# Designing a minibinder against 3-hydroxyacyl-ACP dehydratase

The target was 3-hydroxyacyl-ACP dehydratase from Desulfovibrionaceae.

Target sequence: MISLETAVRAAGSPLHLTENGFEKTFVFPPDFVGFDGHFPGAPILPAVVQLMAGAQAAAEALSQLRAGHYTVSGVMRAKFLKPVEPDEQLVVTGTLTEDGAAPYAVVRILSGEDAVSHFRVTFSEVKP

Starting minibinder: QEFEVDVSYSEVLEIAKILEKNPGDYEAFIKSLKEAFKEKNIDKKTYRDAALLVFVYYERFRKR

Predicted structure:
Amino acid sequence: MISLETAVRAAGSPLHLTENGFEKTFVFPPDFVGFDGHFPGAPILPAVVQLMAGAQAAAEALSQLRAGHYTVSGVMRAKFLKPVEPDEQLVVTGTLTEDGAAPYAVVRILSGEDAVSHFRVTFSEVKP
Amino acid sequence: QEFEVDVSYSEVLEIAKILEKNPGDYEAFIKSLKEAFKEKNIDKKTYRDAALLVFVYYERFRKR
């Protein structure tokens, strides 16, 4: 069985850089490991999986747009607005915000026109 | 009235690993989460926020 992190990465489409940010889509099929036991008879994507999808997309975008090496350090102000069922097409969209000190990404996850979750992804610079 | 969660990414990854080890067993997951965070001396709020990352919709979507 592959890890959740690897399974989430495999569920993502290629990243698209947009004029104002980035976009990546994810689809989690009914047999995705993250639905195991969550919940019997009513599969709902765990919030932690949504955070991993957003963090992976944001980190990929940052690596293409900034010199230097960064790791994801955390997630802030995460809110979960609507449950996600299997086979929903999720659009992870975000912008990279630079306040001079350290970058962060403002991320939204959408299913159709519905906002599913939103949060901020923070980064730490890794020295060589 | 929705909750806001702040969490380190190392905690996100640890929660994911605990979930992988305890599929389909809510009580085992809660026990494992408590043990992992107790060893790291993590405060009560952070612990509550970690649990919410798995069970935020539990009461709404637990079926009849």

All structures and binding outcomes here were computational predictions, and none was measured experimentally.

## The binder's helices and N-terminal strand

The first variant was p.Glu20Asp. Glu20, in the binder's first helix, lay against the target's Ser3 and Leu4 and hydrogen-bonded to the Leu4 backbone. The mutation was predicted to weaken binding, so the starting design remained the incumbent, the best design so far.

Asp20 kept the same contacts, although the binder's neighboring Leu19 lost touch with target Pro46. Shortening the acid by one carbon may have shifted the helix, but the contacts offered no clear explanation.

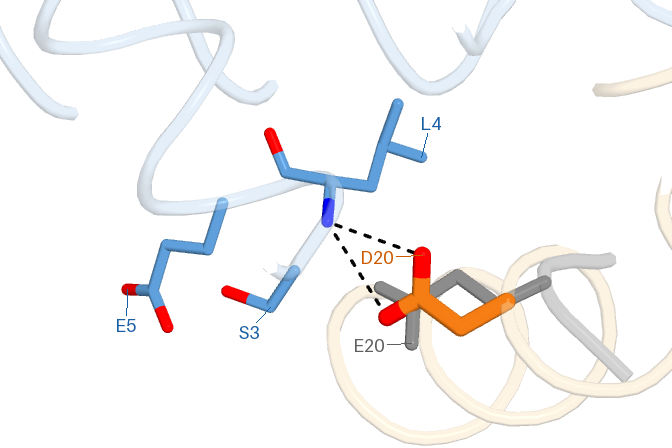
Close-up of p.Glu20Asp near target Ser3, Leu4 and Glu5, with the old side chain in gray, the new one in orange and the target's residues in blue. Dashes in these pictures mark polar contacts in a single prediction; the description keeps to bonds found in a majority of the models.

Next came p.Val7Ile/p.Tyr9Arg. Val7, in the binder's strand, paired through its backbone with target Val75. Tyr9, in the first helix, rested against target Ala55, Val72 and Ser73 and made a backbone hydrogen bond with Ser73. This variant ranked far lower than the incumbent.

The model could not place the binder reliably, so there were no new contacts to read. Putting a charge on a largely nonpolar patch was a plausible cause, but the extra bulk at position 7 could also have contributed.

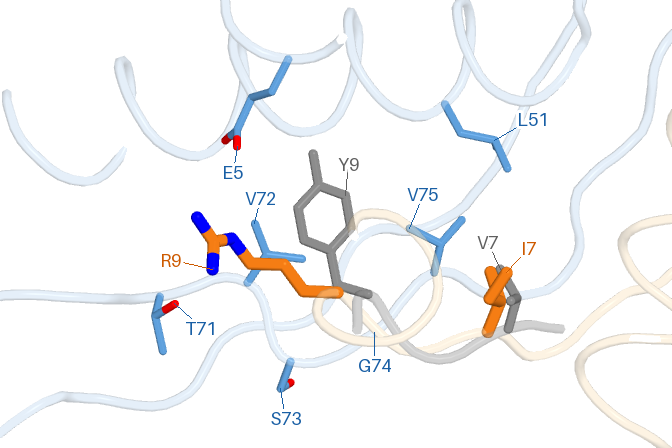
Close-up of p.Val7Ile/p.Tyr9Arg with target Glu5, Leu51 and the stretch from Thr71 to Val75.

In p.Tyr58Pro/p.Lys63Met, both mutations fell in the binder's third helix, where Tyr58 touched target Phe39 and Lys63 had no consistent partner. Computed binding stayed about level, and the incumbent was retained.

Pro58 still reached Phe39, Met63 remained out of contact, and the binder's Val56 picked up target Ala47. Proline usually disrupts helices, yet the model tolerated it here, which suggested that the tyrosine ring contributed little.

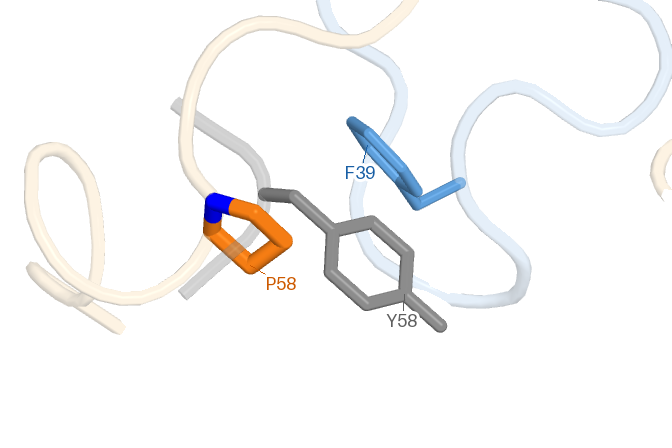
Close-up of p.Tyr58Pro with target Phe39.

The variant p.Ala16Ser/p.Leu19Glu altered the first helix, where Ala16 sat against target Leu4 and Met52, and Leu19 against target Leu4 and Pro46. Together, the mutations were predicted to diminish binding.

No trustworthy bound arrangement emerged. Hydroxyl and carboxylate groups are costly to bury without polar partners, so this hydrophobic patch probably suited the original residues better. The cost could not be assigned to either mutation alone.

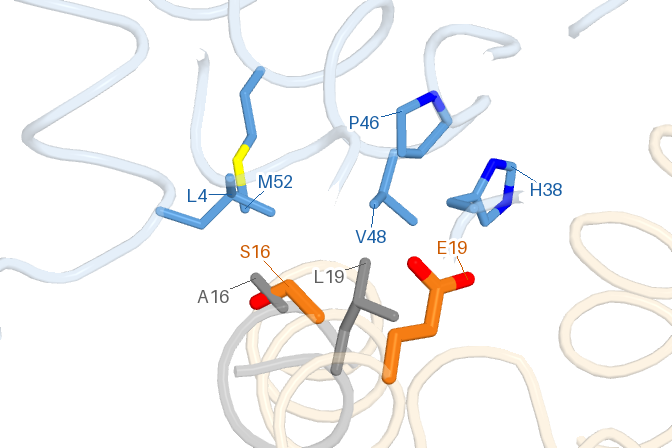
Close-up of p.Ala16Ser/p.Leu19Glu with target Leu4, His38, Pro46, Val48 and Met52.

## The third helix and the target's Phe39 loop

The pair p.Glu2Val/p.Phe61Val changed both ends of the binder. Glu2, in the opening loop, had no lasting contact with the target, while Phe61, late in the third helix, leaned on target Ile44 and Pro83. The variant scored about the same as the incumbent and was not kept.

Val2 also stayed clear of the target. Val61 held on to Ile44 and exchanged Pro83 for Phe39, so a smaller hydrophobic residue apparently served as well as the ring.

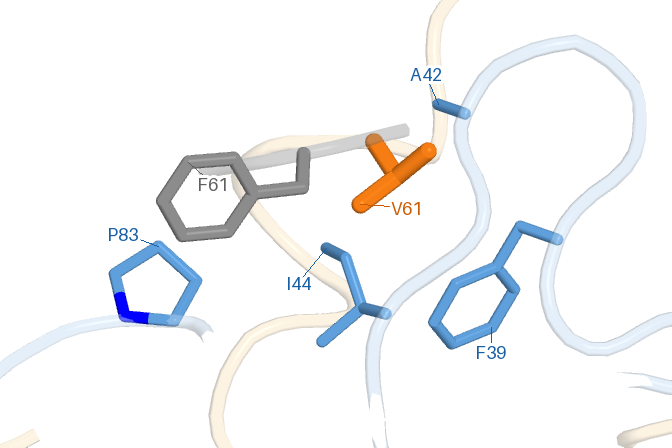
Close-up of p.Phe61Val with target Phe39, Ala42, Ile44 and Pro83.

With p.Phe61Ser, the same ring beside target Ile44 and Pro83 gave way to a small polar side chain. Predicted binding was essentially unchanged, and the incumbent stayed.

Ser61 touched only target Phe39. Since both valine and serine were tolerated, position 61 was probably a peripheral contact that needed neither bulk nor hydrophobicity.

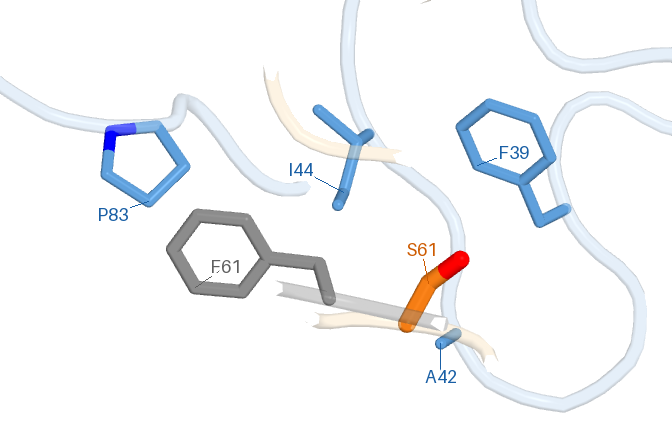
Close-up of p.Phe61Ser with target Phe39, Ala42, Ile44 and Pro83.

The mutation p.Tyr58Ala trimmed the binder's Tyr58, which lay against target Phe39, down to a methyl group. It ranked alongside the incumbent without replacing it.

Ala58 made no persistent contact with the target. Together with the proline variant, this implied that the aromatic pairing with Phe39 was dispensable: a contact can appear in a model without adding much.

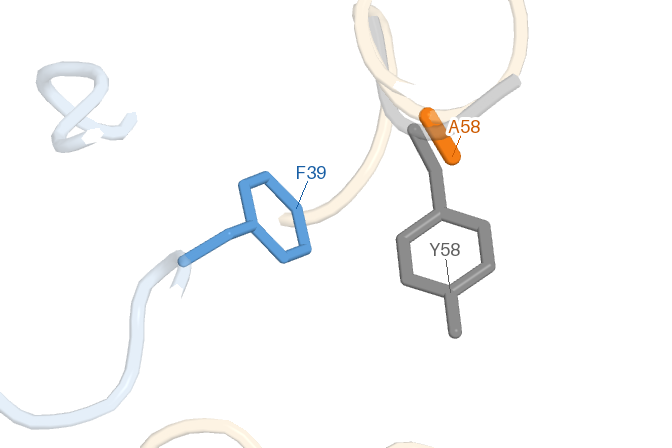
Close-up of p.Tyr58Ala with target Phe39.

## The binder's strand, first helix and C-terminal end

The variant p.Glu4Gln/p.Glu20Ser neutralized two binder acids. Glu4, just before the strand, lay along target Arg77 and Lys79 and formed a salt bridge with Lys79. Glu20 touched target Ser3 and Leu4 and hydrogen-bonded to the Leu4 backbone. Computed binding hardly moved, so neither mutation was carried forward.

Gln4 kept both neighbors without the salt bridge. Ser20 only grazed Leu4, and the binder's Leu19 lost its contact with that residue. Unless the mutations offset each other, neither polar interaction was essential. The tolerance of serine also meant that short reach alone could not explain the aspartate result.

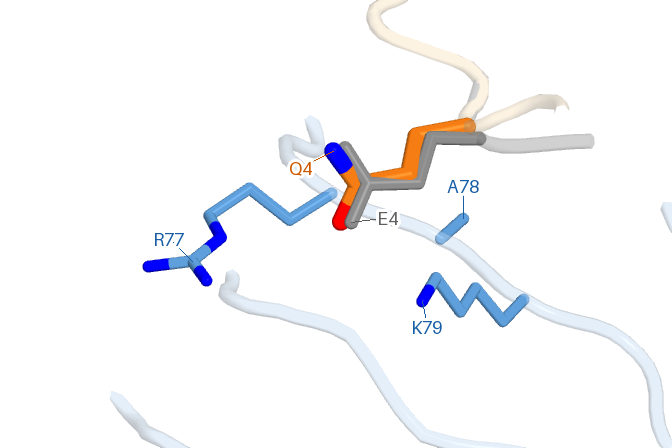
Close-up of p.Glu4Gln with target Arg77, Ala78 and Lys79.

In p.Asp6Ile/p.Val12Ile, the strand residue Asp6 had been hydrogen-bonded to the backbone of target Arg77, and Val12, in the first helix, had touched target Val48. The variant scored below the incumbent.

Its position on the target was too uncertain to interpret. Isoleucine cannot make a side-chain hydrogen bond at position 6, and an added carbon at position 12 might have crowded the interface. Either or both could have been responsible.

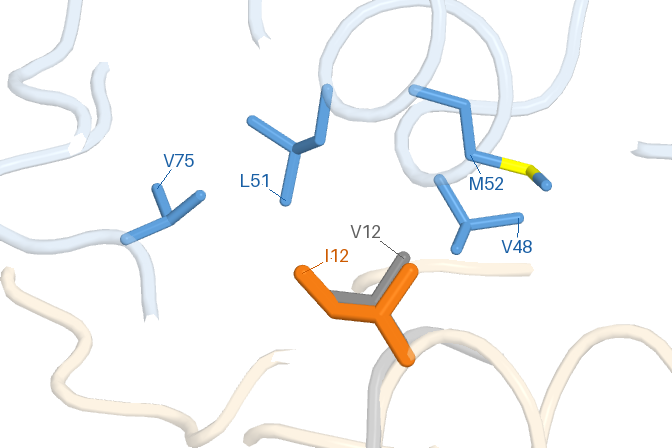
Close-up of p.Val12Ile with target Val48, Leu51, Met52 and Val75.

Next was p.Lys63Tyr, at the end of the third helix, where the lysine had no regular contact with the target. It was predicted to boost binding and became the new incumbent.

Tyr63 had no regular contact either, so the interface did not explain the gain. An indirect effect on the binder's own helix was possible. Methionine here had brought no gain when paired with Pro58, so removing the charge might not have been the whole story.

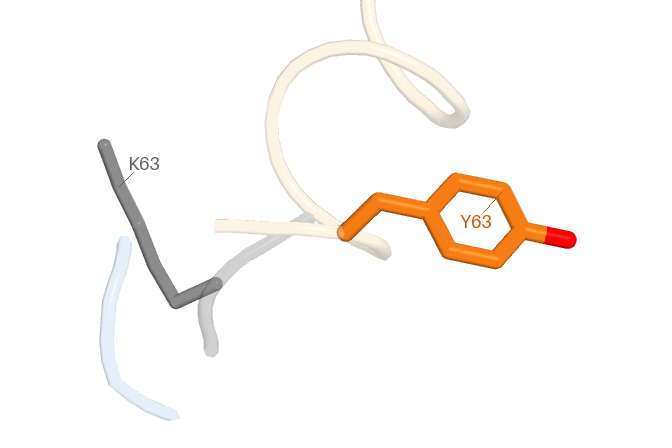
Close-up of p.Lys63Tyr, with the old binder overlaid on the new pose and no target residue near enough to be drawn.

On that background, p.Tyr9Ile replaced the binder residue that lay against target Ala55, Val72 and Ser73 and shared a backbone hydrogen bond with Ser73. Computed binding went down sharply.

The model found no dependable way to dock this variant. This time the mutation was isolated, and isoleucine showed that hydrophobicity alone was insufficient. Considering the arginine variant too, the site probably favored tyrosine's broad, flat ring.

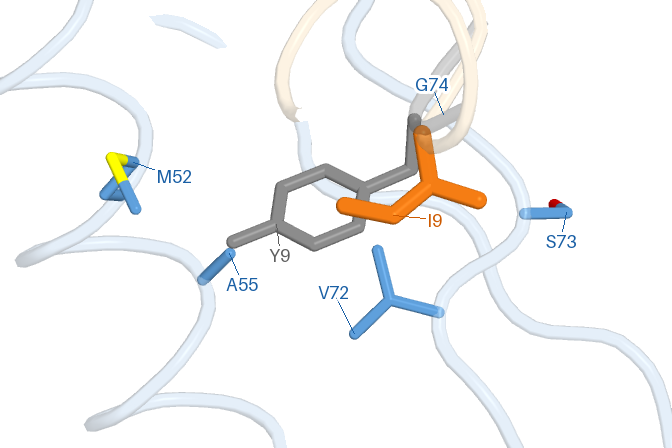
Close-up of p.Tyr9Ile with target Met52, Ala55, Val72, Ser73 and Gly74.

## Around the target's Val48 and Leu4

The mutation p.Leu53Gln changed a third-helix residue that made backbone hydrogen bonds with target Ala47 and Val48 and nestled against target Leu51 and Phe80. It was predicted to weaken binding relative to the Tyr63 incumbent.

Gln53 kept only the Phe80 contact. Elsewhere, the binder's Tyr57 lost its hydrogen bond to the Phe80 backbone, Phe55 left target Phe39, and Val12 moved from target Val48 to Leu51. New contacts from binder Pro23 and Tyr26 to the target's Gly37 and Phe39 evidently did not compensate. A polar amide was probably a poor fit in this nonpolar site.

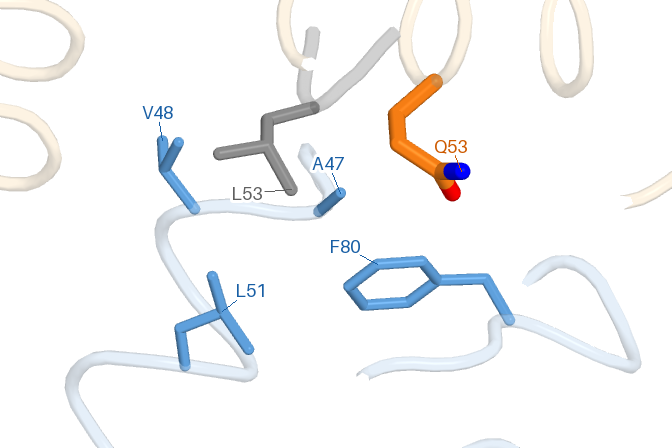
Close-up of p.Leu53Gln with target Ala47, Val48, Leu51 and Phe80.

With p.Glu20Leu, a hydrophobic side chain replaced the binder glutamate that touched target Ser3 and Leu4 and hydrogen-bonded to the Leu4 backbone. This variant ranked lower than the incumbent.

Leu20 contacted target Leu4 and Val33 but could not form that bond. The binder's Tyr9 and Val12 gained contacts, while Leu53 lost its backbone bonds to target Ala47 and Val48, and Tyr57 lost touch with target Lys82. Serine had also given up the Leu4 bond without an evident penalty, so this wider rearrangement was the likelier cause.

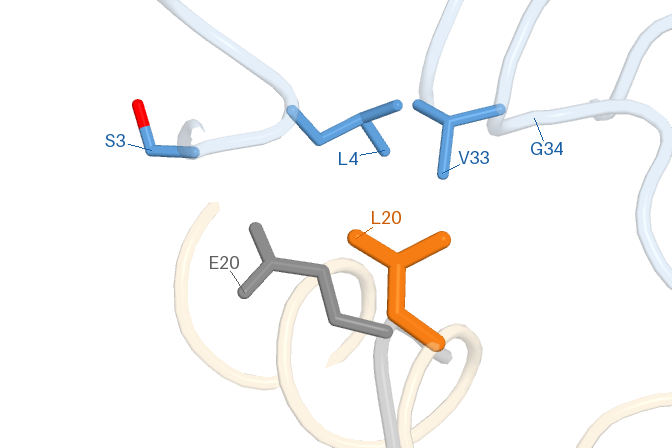
Close-up of p.Glu20Leu with target Ser3, Leu4, Val33 and Gly34.

The variant p.Ile15Val/p.Glu20Gln made two conservative changes in the first helix. Ile15 rested on target Val48, and Glu20 had its contacts with target Ser3 and Leu4, including the hydrogen bond. The pair was predicted to strengthen binding greatly, and it joined Tyr63 in the new incumbent.

Val15 still touched Val48. Gln20 kept the glutamate's contacts and added a hydrogen bond to the backbone of target Ile2. Unlike a carboxylate, an amide can both donate and accept hydrogen bonds, which may have suited this exposed backbone.

Elsewhere, the binder's Val5 gained packing with target Ala78 and Phe80, and Tyr26 bonded to the backbone of target Gly37. Binder Asp6, Val12 and Leu53 lost contact with target Met76, Val48 and Phe80, respectively. Neither mutation was tested alone, so the credit belonged to the pair.

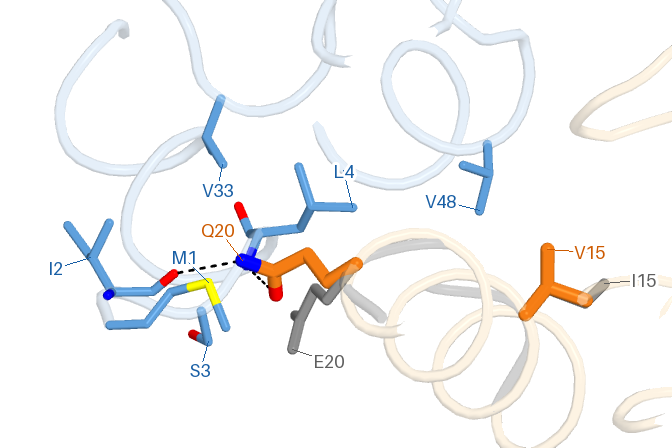
Close-up of p.Ile15Val/p.Glu20Gln with target Met1, Ile2, Ser3, Leu4, Val33 and Val48.

## Around the target's Phe80

Next came p.Tyr57Thr in the third helix. Tyr57 lay against target Ile44, Lys82 and Pro83 and hydrogen-bonded to the backbones of target Phe80 and Lys82. Computed binding went down from the new incumbent's level.

Thr57 had no stable contact with the target. The binder's Tyr58 left target Phe39 for Phe80, Leu81 and Lys82, and Phe61 lost target Phe39 and Pro40. Threonine has a hydroxyl too, but it probably lacked the reach and ring surface needed to fill this site.

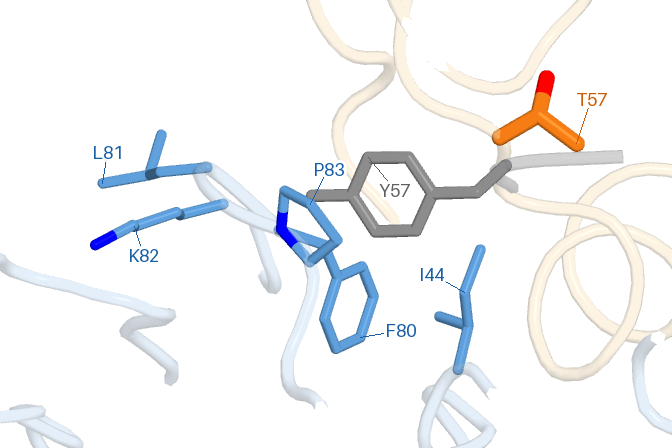
Close-up of p.Tyr57Thr with target Ile44, Phe80, Leu81, Lys82 and Pro83.

The mutation p.Leu53Ile swapped one isomer for another. In this incumbent, Leu53 made backbone hydrogen bonds with target Ala47 and Val48 and touched target Val48 and Leu51. The variant scored below it.

Ile53 preserved all of those contacts, and Tyr57 gained a hydrogen bond to target Gln50. However, Tyr57 lost its bond to the Phe80 backbone, Val5 lost target Ala78, and Val15 lost target Val48. Branching closer to the backbone may have altered how the binder sat. Taken with the glutamine result, this suggested that leucine's shape mattered as well as its hydrophobicity.

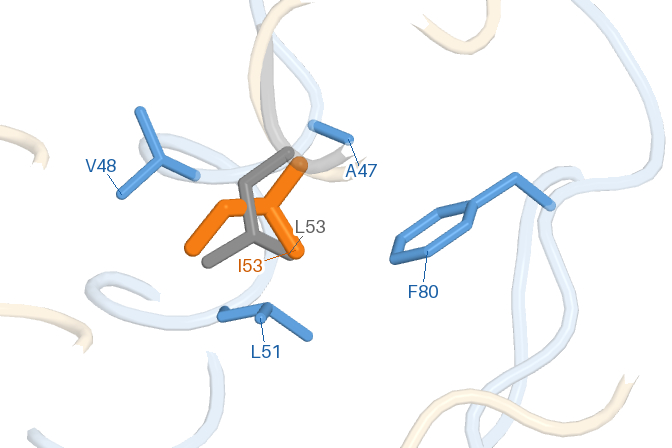
Close-up of p.Leu53Ile with target Ala47, Val48, Leu51 and Phe80.

In p.Val5Met, the residue replaced was the strand valine that paired through its backbone with target Arg77 and Ala78 and tucked against target Ala78 and Phe80. The mutation was predicted to diminish binding substantially.

Met5 kept the backbone pairing but lost the side-chain packing. The binder's Tyr26 also lost target Gly37 and Phe39, and Phe61 lost target Pro40, despite some new contacts elsewhere. Compact, beta-branched valine favors strands and probably fitted this spot better than long, flexible methionine.

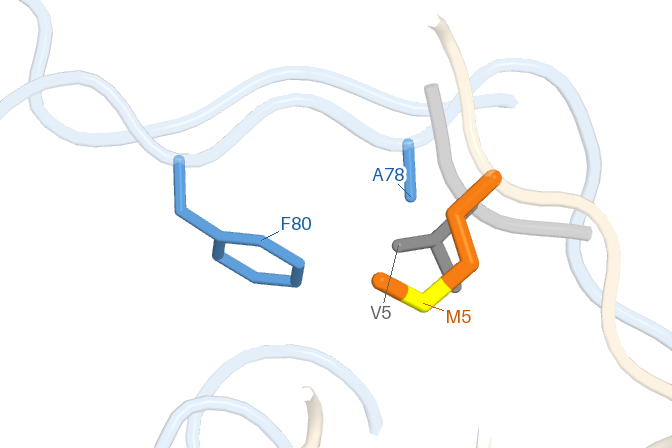
Close-up of p.Val5Met with target Ala78 and Phe80.

## What this target wants from a binder

The best design overall carried p.Ile15Val/p.Glu20Gln/p.Lys63Tyr. It ranked far higher than the starting design, and its interface was predicted with confidence.

Final minibinder: QEFEVDVSYSEVLEVAKILQKNPGDYEAFIKSLKEAFKEKNIDKKTYRDAALLVFVYYERFRYR

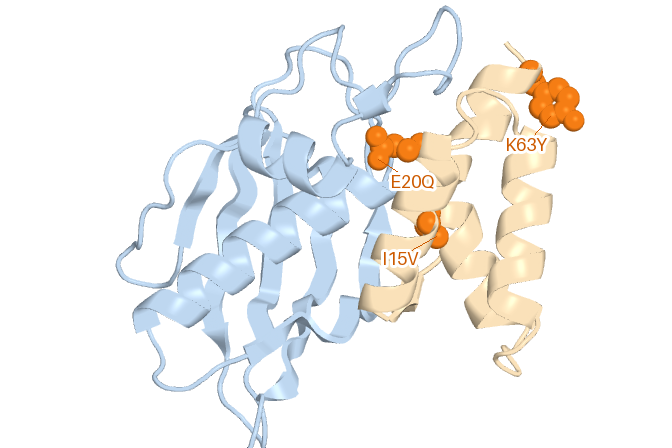
The whole final complex, with the target in pale blue, the binder in pale orange and the side chains that differ from the start as orange spheres.

The predictions favored a binder strand paired with the target's Val75 to Ala78, with a compact valine at binder position 5 and tyrosine at position 9 just beyond it. Replacing either residue caused a large drop in computed binding. In the third helix, they favored leucine at 53 against target Val48 and Leu51, and tyrosine at 57 reaching the backbone of target Phe80 and Lys82.

In the first helix, the preferred combination was Val15 with Gln20, whose amide met the target's N-terminal backbone. Nonpolar Ala16 and Leu19, and the original Asp6 and Val12, were also worth keeping, although each was tested only as part of a pair. Tyr63 was favored for reasons the contacts did not reveal. Binder positions 58 and 61, and probably 2 and 4, were permissive.

The predictions argued against methionine at 5, isoleucine at 9 or 53, glutamine at 53, threonine at 57, aspartate or leucine at 20, and polar residues at 16 and 19 together. At the most sensitive positions, they favored a particular side-chain shape, and simply staying hydrophobic was not enough.